# Designing a minibinder for dynein light chain

Target, dynein light chain: MCDRKAVIKNADMSEEMQQDSVECATQALEKYNIEKDIAAHIKKGFDKKYNPTWHCIVGRNFGSYVTHETKHFIYFYLGQVAILLFKSG

Starting binder: GPERYYNEPMIFQLEDENGLMHTFILPPKKRTERKVRIYQRFFELAKERGGDYKAAFLELAKSLEDEGASEEEAEEVLDRLEKILVPRAQ

Predicted structure:
Amino acid sequence: MCDRKAVIKNADMSEEMQQDSVECATQALEKYNIEKDIAAHIKKGFDKKYNPTWHCIVGRNFGSYVTHETKHFIYFYLGQVAILLFKSG
Amino acid sequence: GPERYYNEPMIFQLEDENGLMHTFILPPKKRTERKVRIYQRFFELAKERGGDYKAAFLELAKSLEDEGASEEEAEEVLDRLEKILVPRAQ
């Protein structure tokens, strides 16, 4: 089975955090099938490593309006799943 | 002739006067070039208004009405912008 392809659409985030985002999301998708659980896994990982408060949205076809800190935002695809991860608060 | 279609997410970012980022994400959907230009114009207006997206929305709506824009396409874009701008539980 081929690995899911990561495509970063927009990132305002250190290279290290970008790599962690993709790795964390990959692990979450292997472990969970429900988008809400995938998002919770990624958020928890980032809160722990990079301090609260992170927010994560996982879905195939969502629009969003969020406010966030600079240098703490990534929007990427892993296969057909879009992942939005950002820090606010 | 046939309209060009775009099927990429659209991402718009505005920094407010406090240094907080506002990011709007439109998912990948088949969009005509005209719809793409209307979205772009909204965000240009919002930027000119210092991130006042409600003022930008109203100004965009009036501008499209004055131009005699296609009611269907203009209404579709305005409806989607309104839905994105309404706060939702995270």

All structures and outcomes here are computed, not measured, and real binding may differ.

1. How does a binder with methionine in place of Tyr53 and valine in place of Gln90 rate? Tyr53 rests against target Tyr65; Gln90 has no lasting contact. Prediction: neutral, most likely, so the starting design remains the incumbent. Met53 only grazes Tyr65, suggesting the original contact contributes little.

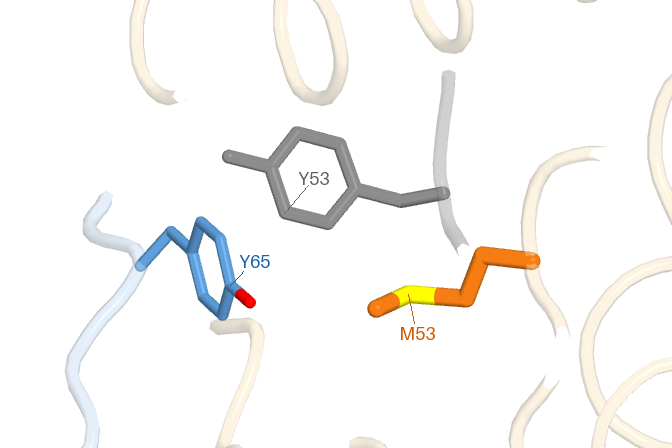
Methionine (orange) in place of Tyr53 (gray), with target Tyr65 (blue). These views use one predicted model apiece and draw its polar contacts as dashes; the discussion ignores those that don't recur across predictions.

2. Assume glutamate in place of Ile11, which touches target Lys9, Asn10 and Tyr75, and histidine in place of Met21, which touches target His68 and Thr70. Is binding predicted to drop? Prediction: yes, sharply. The candidate cannot be placed reliably on the target, so contacts offer no explanation.

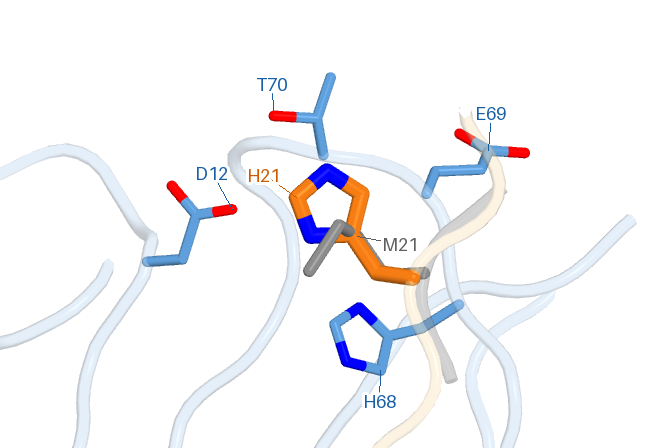
Histidine in place of Met21, with target Asp12, His68 and Thr70.

3. Would I regret ordering arginine in place of Glu8 and alanine in place of Ile84? Glu8 forms a salt bridge with target Lys9; Ile84 meets target Tyr65. Prediction: probably; modelled binding weakens. Both contacts vanish, and binder Pro27 leaves target Asn61. Charge reversal or lost nonpolar surface could be responsible.

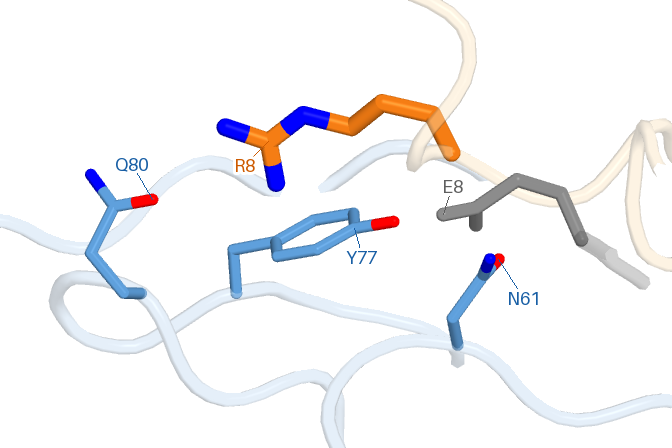
Arginine in place of Glu8, the old binder overlaid on the new pose, with target Asn61, Tyr77 and Gln80.

4. How do leucine in place of Ile25 and arginine in place of Leu85 rate? Ile25 pairs backbones with target Ser64 and touches target Tyr75 and Leu84; Leu85 brushes target Tyr65. Prediction: most likely neutral. Leu25 keeps the pairing and trades target Leu84 for Phe62, perhaps an even exchange. Arg85 finds no steady partner.

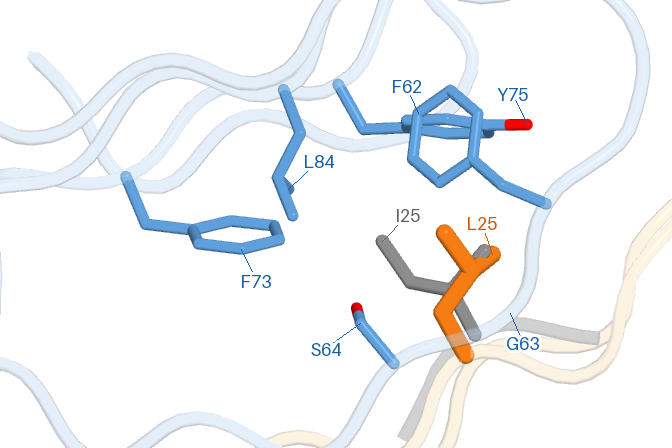
Leucine in place of Ile25, with target Phe62, Ser64, Tyr75 and Leu84.

5. Assume valine in place of Phe24 and phenylalanine in place of Tyr53, where both old rings touch target Tyr65. Is binding predicted to drop? Prediction: no, it should rise, and this candidate becomes the incumbent. Val24 keeps the contact, Phe53 loosens it, and binder Ile84 reaches target Ser64. Valine's preference for strands may help at this strand position.

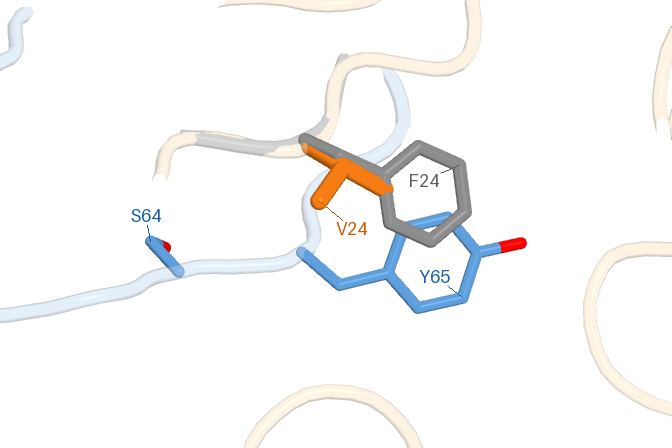
Valine in place of Phe24, with target Ser64 and Tyr65.

6. Would I regret phenylalanine in place of Thr23 and tyrosine in place of Leu85? Thr23 pairs backbones with target Val66, hydrogen-bonds to target His68 and touches target Phe73; Leu85 now lies against target Tyr65. Prediction: probably; expected binding is far worse. Phe23 gains contacts but lacks the His68 bond, while binder Glu8 and Pro9 lose their partners. The bulky ring may displace their loop.

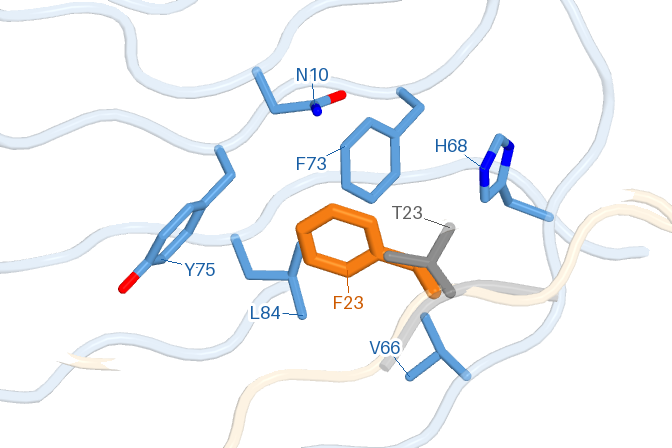
Phenylalanine in place of Thr23, with target Asn10, Phe73, Tyr75 and Leu84.

7. How do isoleucine in place of Thr23 and leucine in place of Ile25 rate, at the positions paired with target Val66 and Ser64? Prediction: harmful, most likely. Both pairings survive, but the hydrogen bond to target His68 goes. Since candidate 4 tolerates Leu25, Ile23 may be too large.

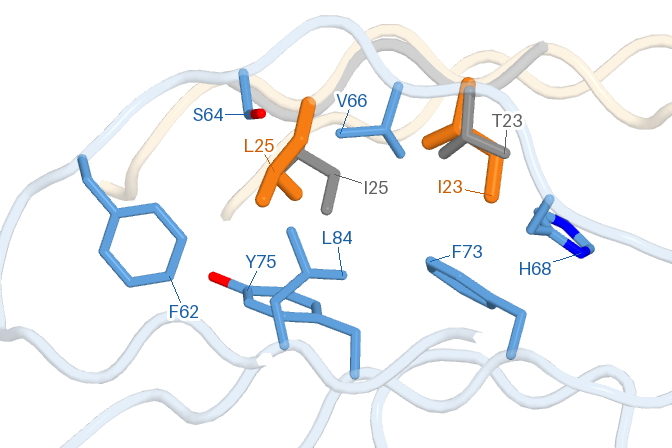
Isoleucine in place of Thr23 and leucine in place of Ile25, with target Phe62, His68 and Phe73.

8. Assume lysine in place of Met21, beside target His68 and Thr70, and glycine in place of Leu85, against target Tyr65. Does predicted binding drop? Prediction: no, it rises, and both replacements are kept. Lys21 adds a salt bridge to target Asp12. Binder Val86 and Pro87 take over from Ile84 and Leu85 on Tyr65, possibly helped by glycine's flexibility, though binder Pro28 leaves target Tyr77.

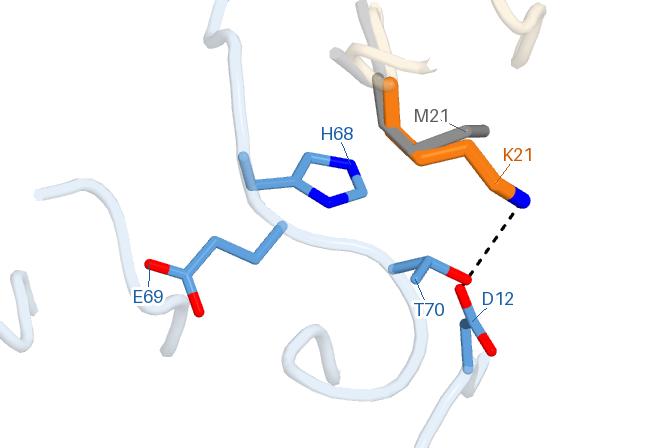
Lysine in place of Met21, with target Asp12, His68 and Thr70.

9. Would I regret valine in place of Thr23, which hydrogen-bonds to target His68, and leucine in place of Ile84, now against target Gly63? Prediction: no, computed binding improves, giving a new incumbent. Val23 loses that bond but retains target Val66 and Phe73; binder Leu84 adds target Ser64. A nonpolar group of threonine's size may suit Phe73, though either replacement could explain the gain.

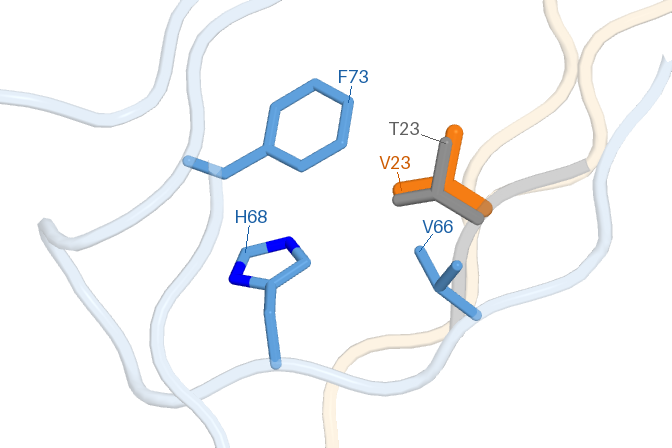
Valine in place of Thr23, with target Val66, His68 and Phe73.

10. How do tryptophan in place of Pro9 and leucine in place of Phe53 rate? Pro9 touches target Lys9 and Tyr75; Phe53 meets target Tyr65. Prediction: very harmful, most likely. Leu53 keeps its contact and Trp9 reaches target Tyr77 and Ala82, but binder Glu8 loses its salt bridge. Proline's rigidity may hold this loop in position.

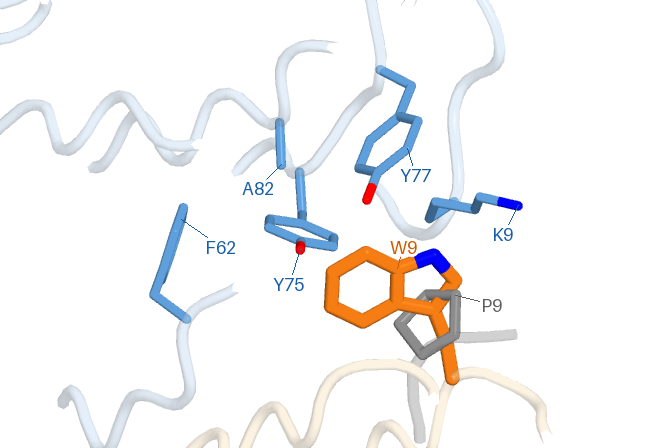
Tryptophan in place of Pro9, with target Lys9, Tyr75, Tyr77 and Ala82.

11. Assume histidine in place of Gln13, hydrogen-bonded to target Asn10, and glutamine in place of Lys21, bridged to target Asp12. Is binding predicted to drop? Prediction: no, it stays level, and the incumbent stands. New hydrogen bonds, from His13 to target His68 and Gln21 to target Thr70, may offset the lost bridge.

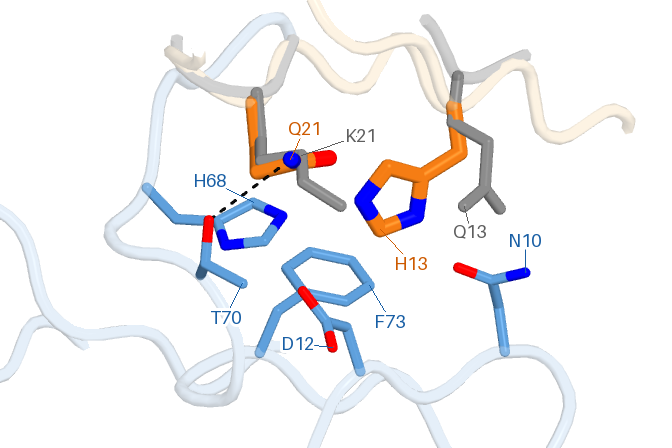
Histidine in place of Gln13 and glutamine in place of Lys21, with target Asn10, His68 and Thr70.

12. Would I regret glutamine in place of Glu8, partner of target Lys9, and leucine in place of His22, which touches target Tyr65 and Thr67? Prediction: probably; modelled binding falls steeply. Gln8 cannot form the salt bridge, and Leu22 keeps its neighbours but loses a hydrogen bond to Tyr65. Either polar loss could matter.

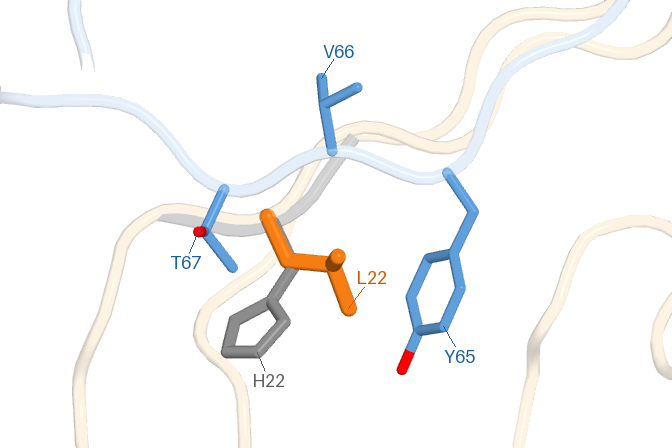
Leucine in place of His22, with target Tyr65 and Thr67.

13. How do valine in place of His22 and leucine in place of Val24 rate, where both old residues touch target Tyr65? Prediction: most likely very harmful. Both still reach Tyr65, but Val22 loses the hydrogen bond and target Thr67. Together with candidate 12, this suggests histidine's polar ring matters.

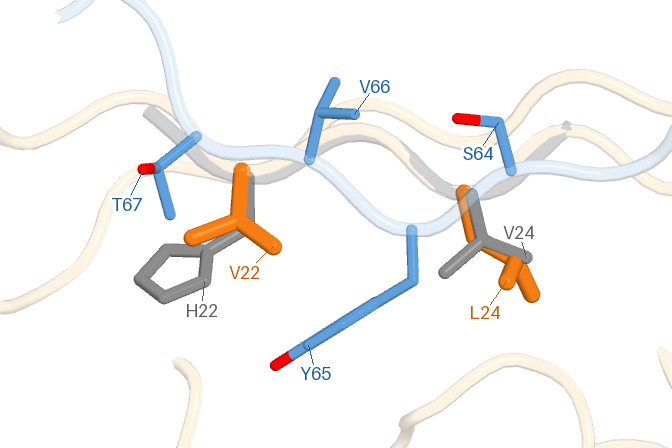
Valine in place of His22 and leucine in place of Val24, with target Tyr65 and Thr67.

14. Assume aspartate in place of Glu8 and histidine in place of Lys21, the salt-bridge partners of target Lys9 and Asp12. Does predicted binding drop? Prediction: yes, greatly. No dependable pose emerges to explain why. Candidate 2 also carries His21, making it a suspect, though it is never tested alone.

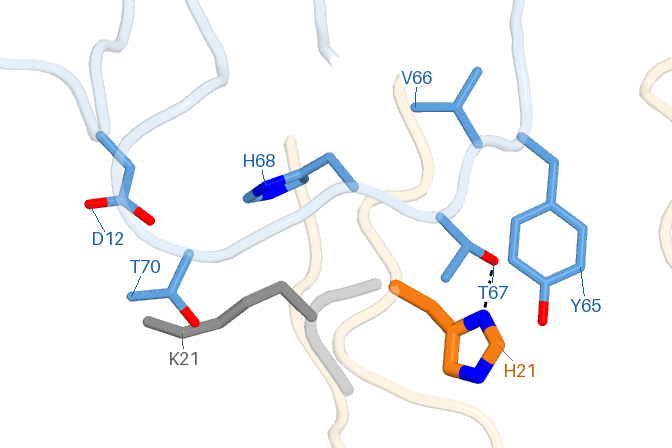
Histidine in place of Lys21, with target Asp12, His68 and Thr70.

15. Would I regret isoleucine in place of Pro9, against target Lys9 and Tyr75, and lysine in place of Pro27, against target Asn61 and Phe62? Prediction: probably; expected binding is much weaker. The complex is too uncertain to interpret, although removing prolines might loosen both loops.

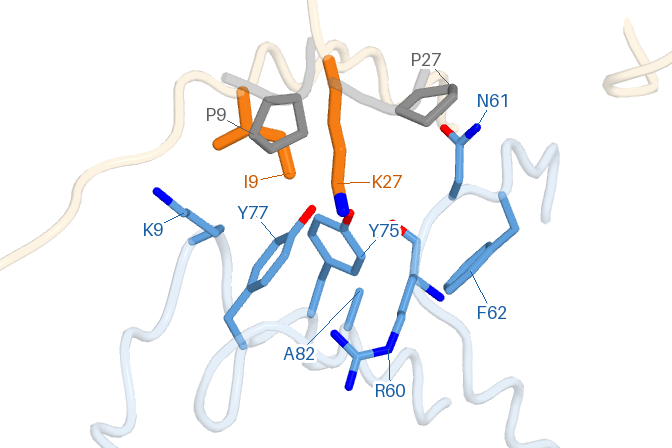
Isoleucine in place of Pro9 and lysine in place of Pro27, overlaid on the earlier pose, with target Lys9, Asn61, Phe62 and Tyr75.

16. How do proline in place of Gln13 and methionine in place of Lys21 rate, given the old bonds to target Asn10 and Asp12? Prediction: neutral, most likely, so neither is kept. Both bonds disappear, as does the salt bridge from binder Glu8. The contacts do not explain this tolerance.

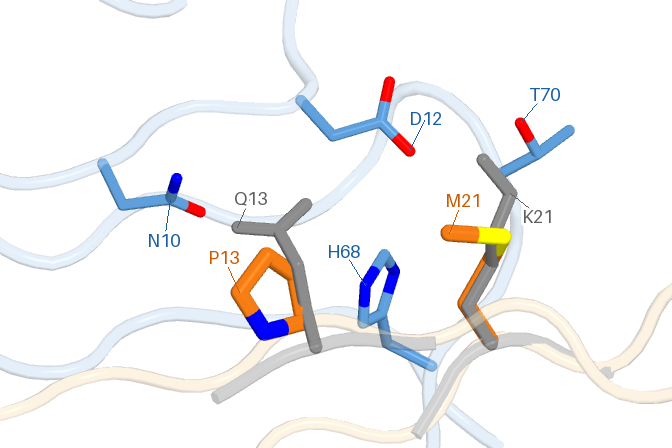
Proline in place of Gln13 and methionine in place of Lys21, with target Asn10 and Asp12.

17. Assume phenylalanine in place of Glu8, bridged to target Lys9, and tyrosine in place of binder Leu84, against target Gly63 and Ser64. Is binding predicted to drop? Prediction: yes, by a wide margin. Phe8 has no stable contact and Tyr84 retains only Gly63. Lost charge and added bulk may both contribute.

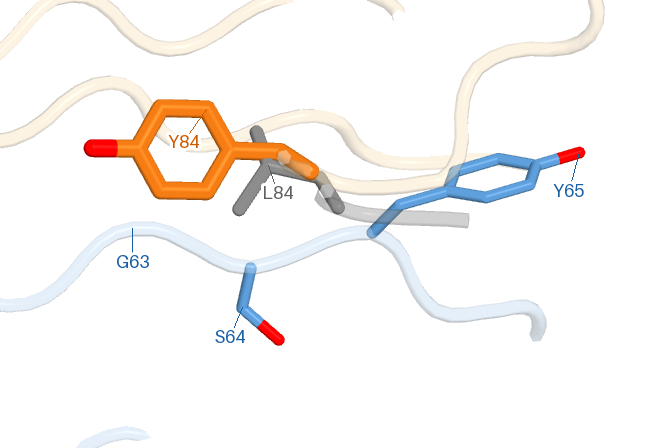
Tyrosine in place of binder Leu84, with target Gly63, Ser64 and Tyr65.

18. Would I regret phenylalanine in place of Ile25, against target Tyr75 and Leu84, and leucine in place of Pro87, against target Tyr65? Prediction: probably; computed binding is far worse. Phe25 adds target Phe73, but Leu87 disengages and binder Ile11 leaves target Lys9. Crowding or a loosened tail could be the cause.

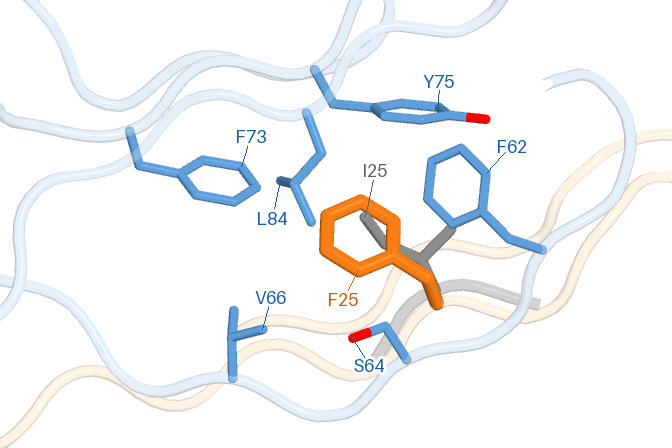
Phenylalanine in place of Ile25, with target Phe73, Tyr75 and Leu84.

19. How do alanine in place of binder Leu84 and isoleucine in place of Val86 rate? The leucine meets target Gly63 and Ser64, the valine target Tyr65. Prediction: very harmful, most likely. Both new residues merely skim the target, and binder Pro87 leaves Tyr65, suggesting the tail needs a close fit.

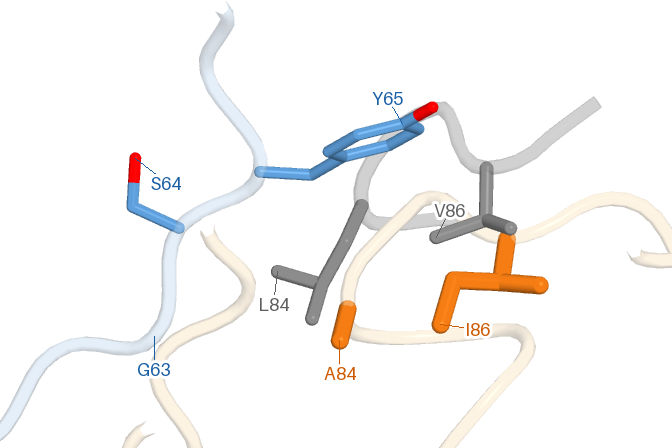
Alanine in place of binder Leu84 and isoleucine in place of Val86, with target Gly63, Ser64 and Tyr65.

The best design is candidate 9, predicted to bind far better than the start. It carries Val24 and Phe53 from candidate 5, Lys21 and Gly85 from candidate 8, and its own Val23 and Leu84.

Final binder: GPERYYNEPMIFQLEDENGLKHVVILPPKKRTERKVRIYQRFFELAKERGGDFKAAFLELAKSLEDEGASEEEAEEVLDRLEKLGVPRAQ

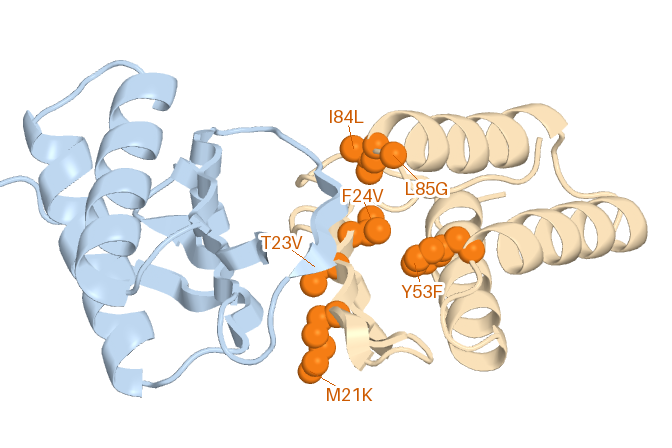
The final complex, with the target pale blue, the binder pale orange and side chains that differ from the start as orange spheres.

The predictions favor a binder strand whose positions 21, 23 and 25 pair backbones with target His68, Val66 and Ser64. Because replacements come in pairs, individual preferences are inferences. Along that strand, they point to lysine at 21 for target Asp12, histidine at 22 to hydrogen-bond with target Tyr65, compact valines at 23 and 24, and isoleucine or leucine at 25 against target Tyr75.

Elsewhere on the binder, they favor Glu8, Pro9 and Ile11 near target Lys9, leucine at 84 against target Gly63 and Ser64, and Val86 and Pro87 against target Tyr65. Binder positions 13 and 53 appear more forgiving. They argue against aromatic rings at 9, 23, 25 or 84, alanine at 84, histidine at 21, aliphatic residues at 22, and replacing Glu8.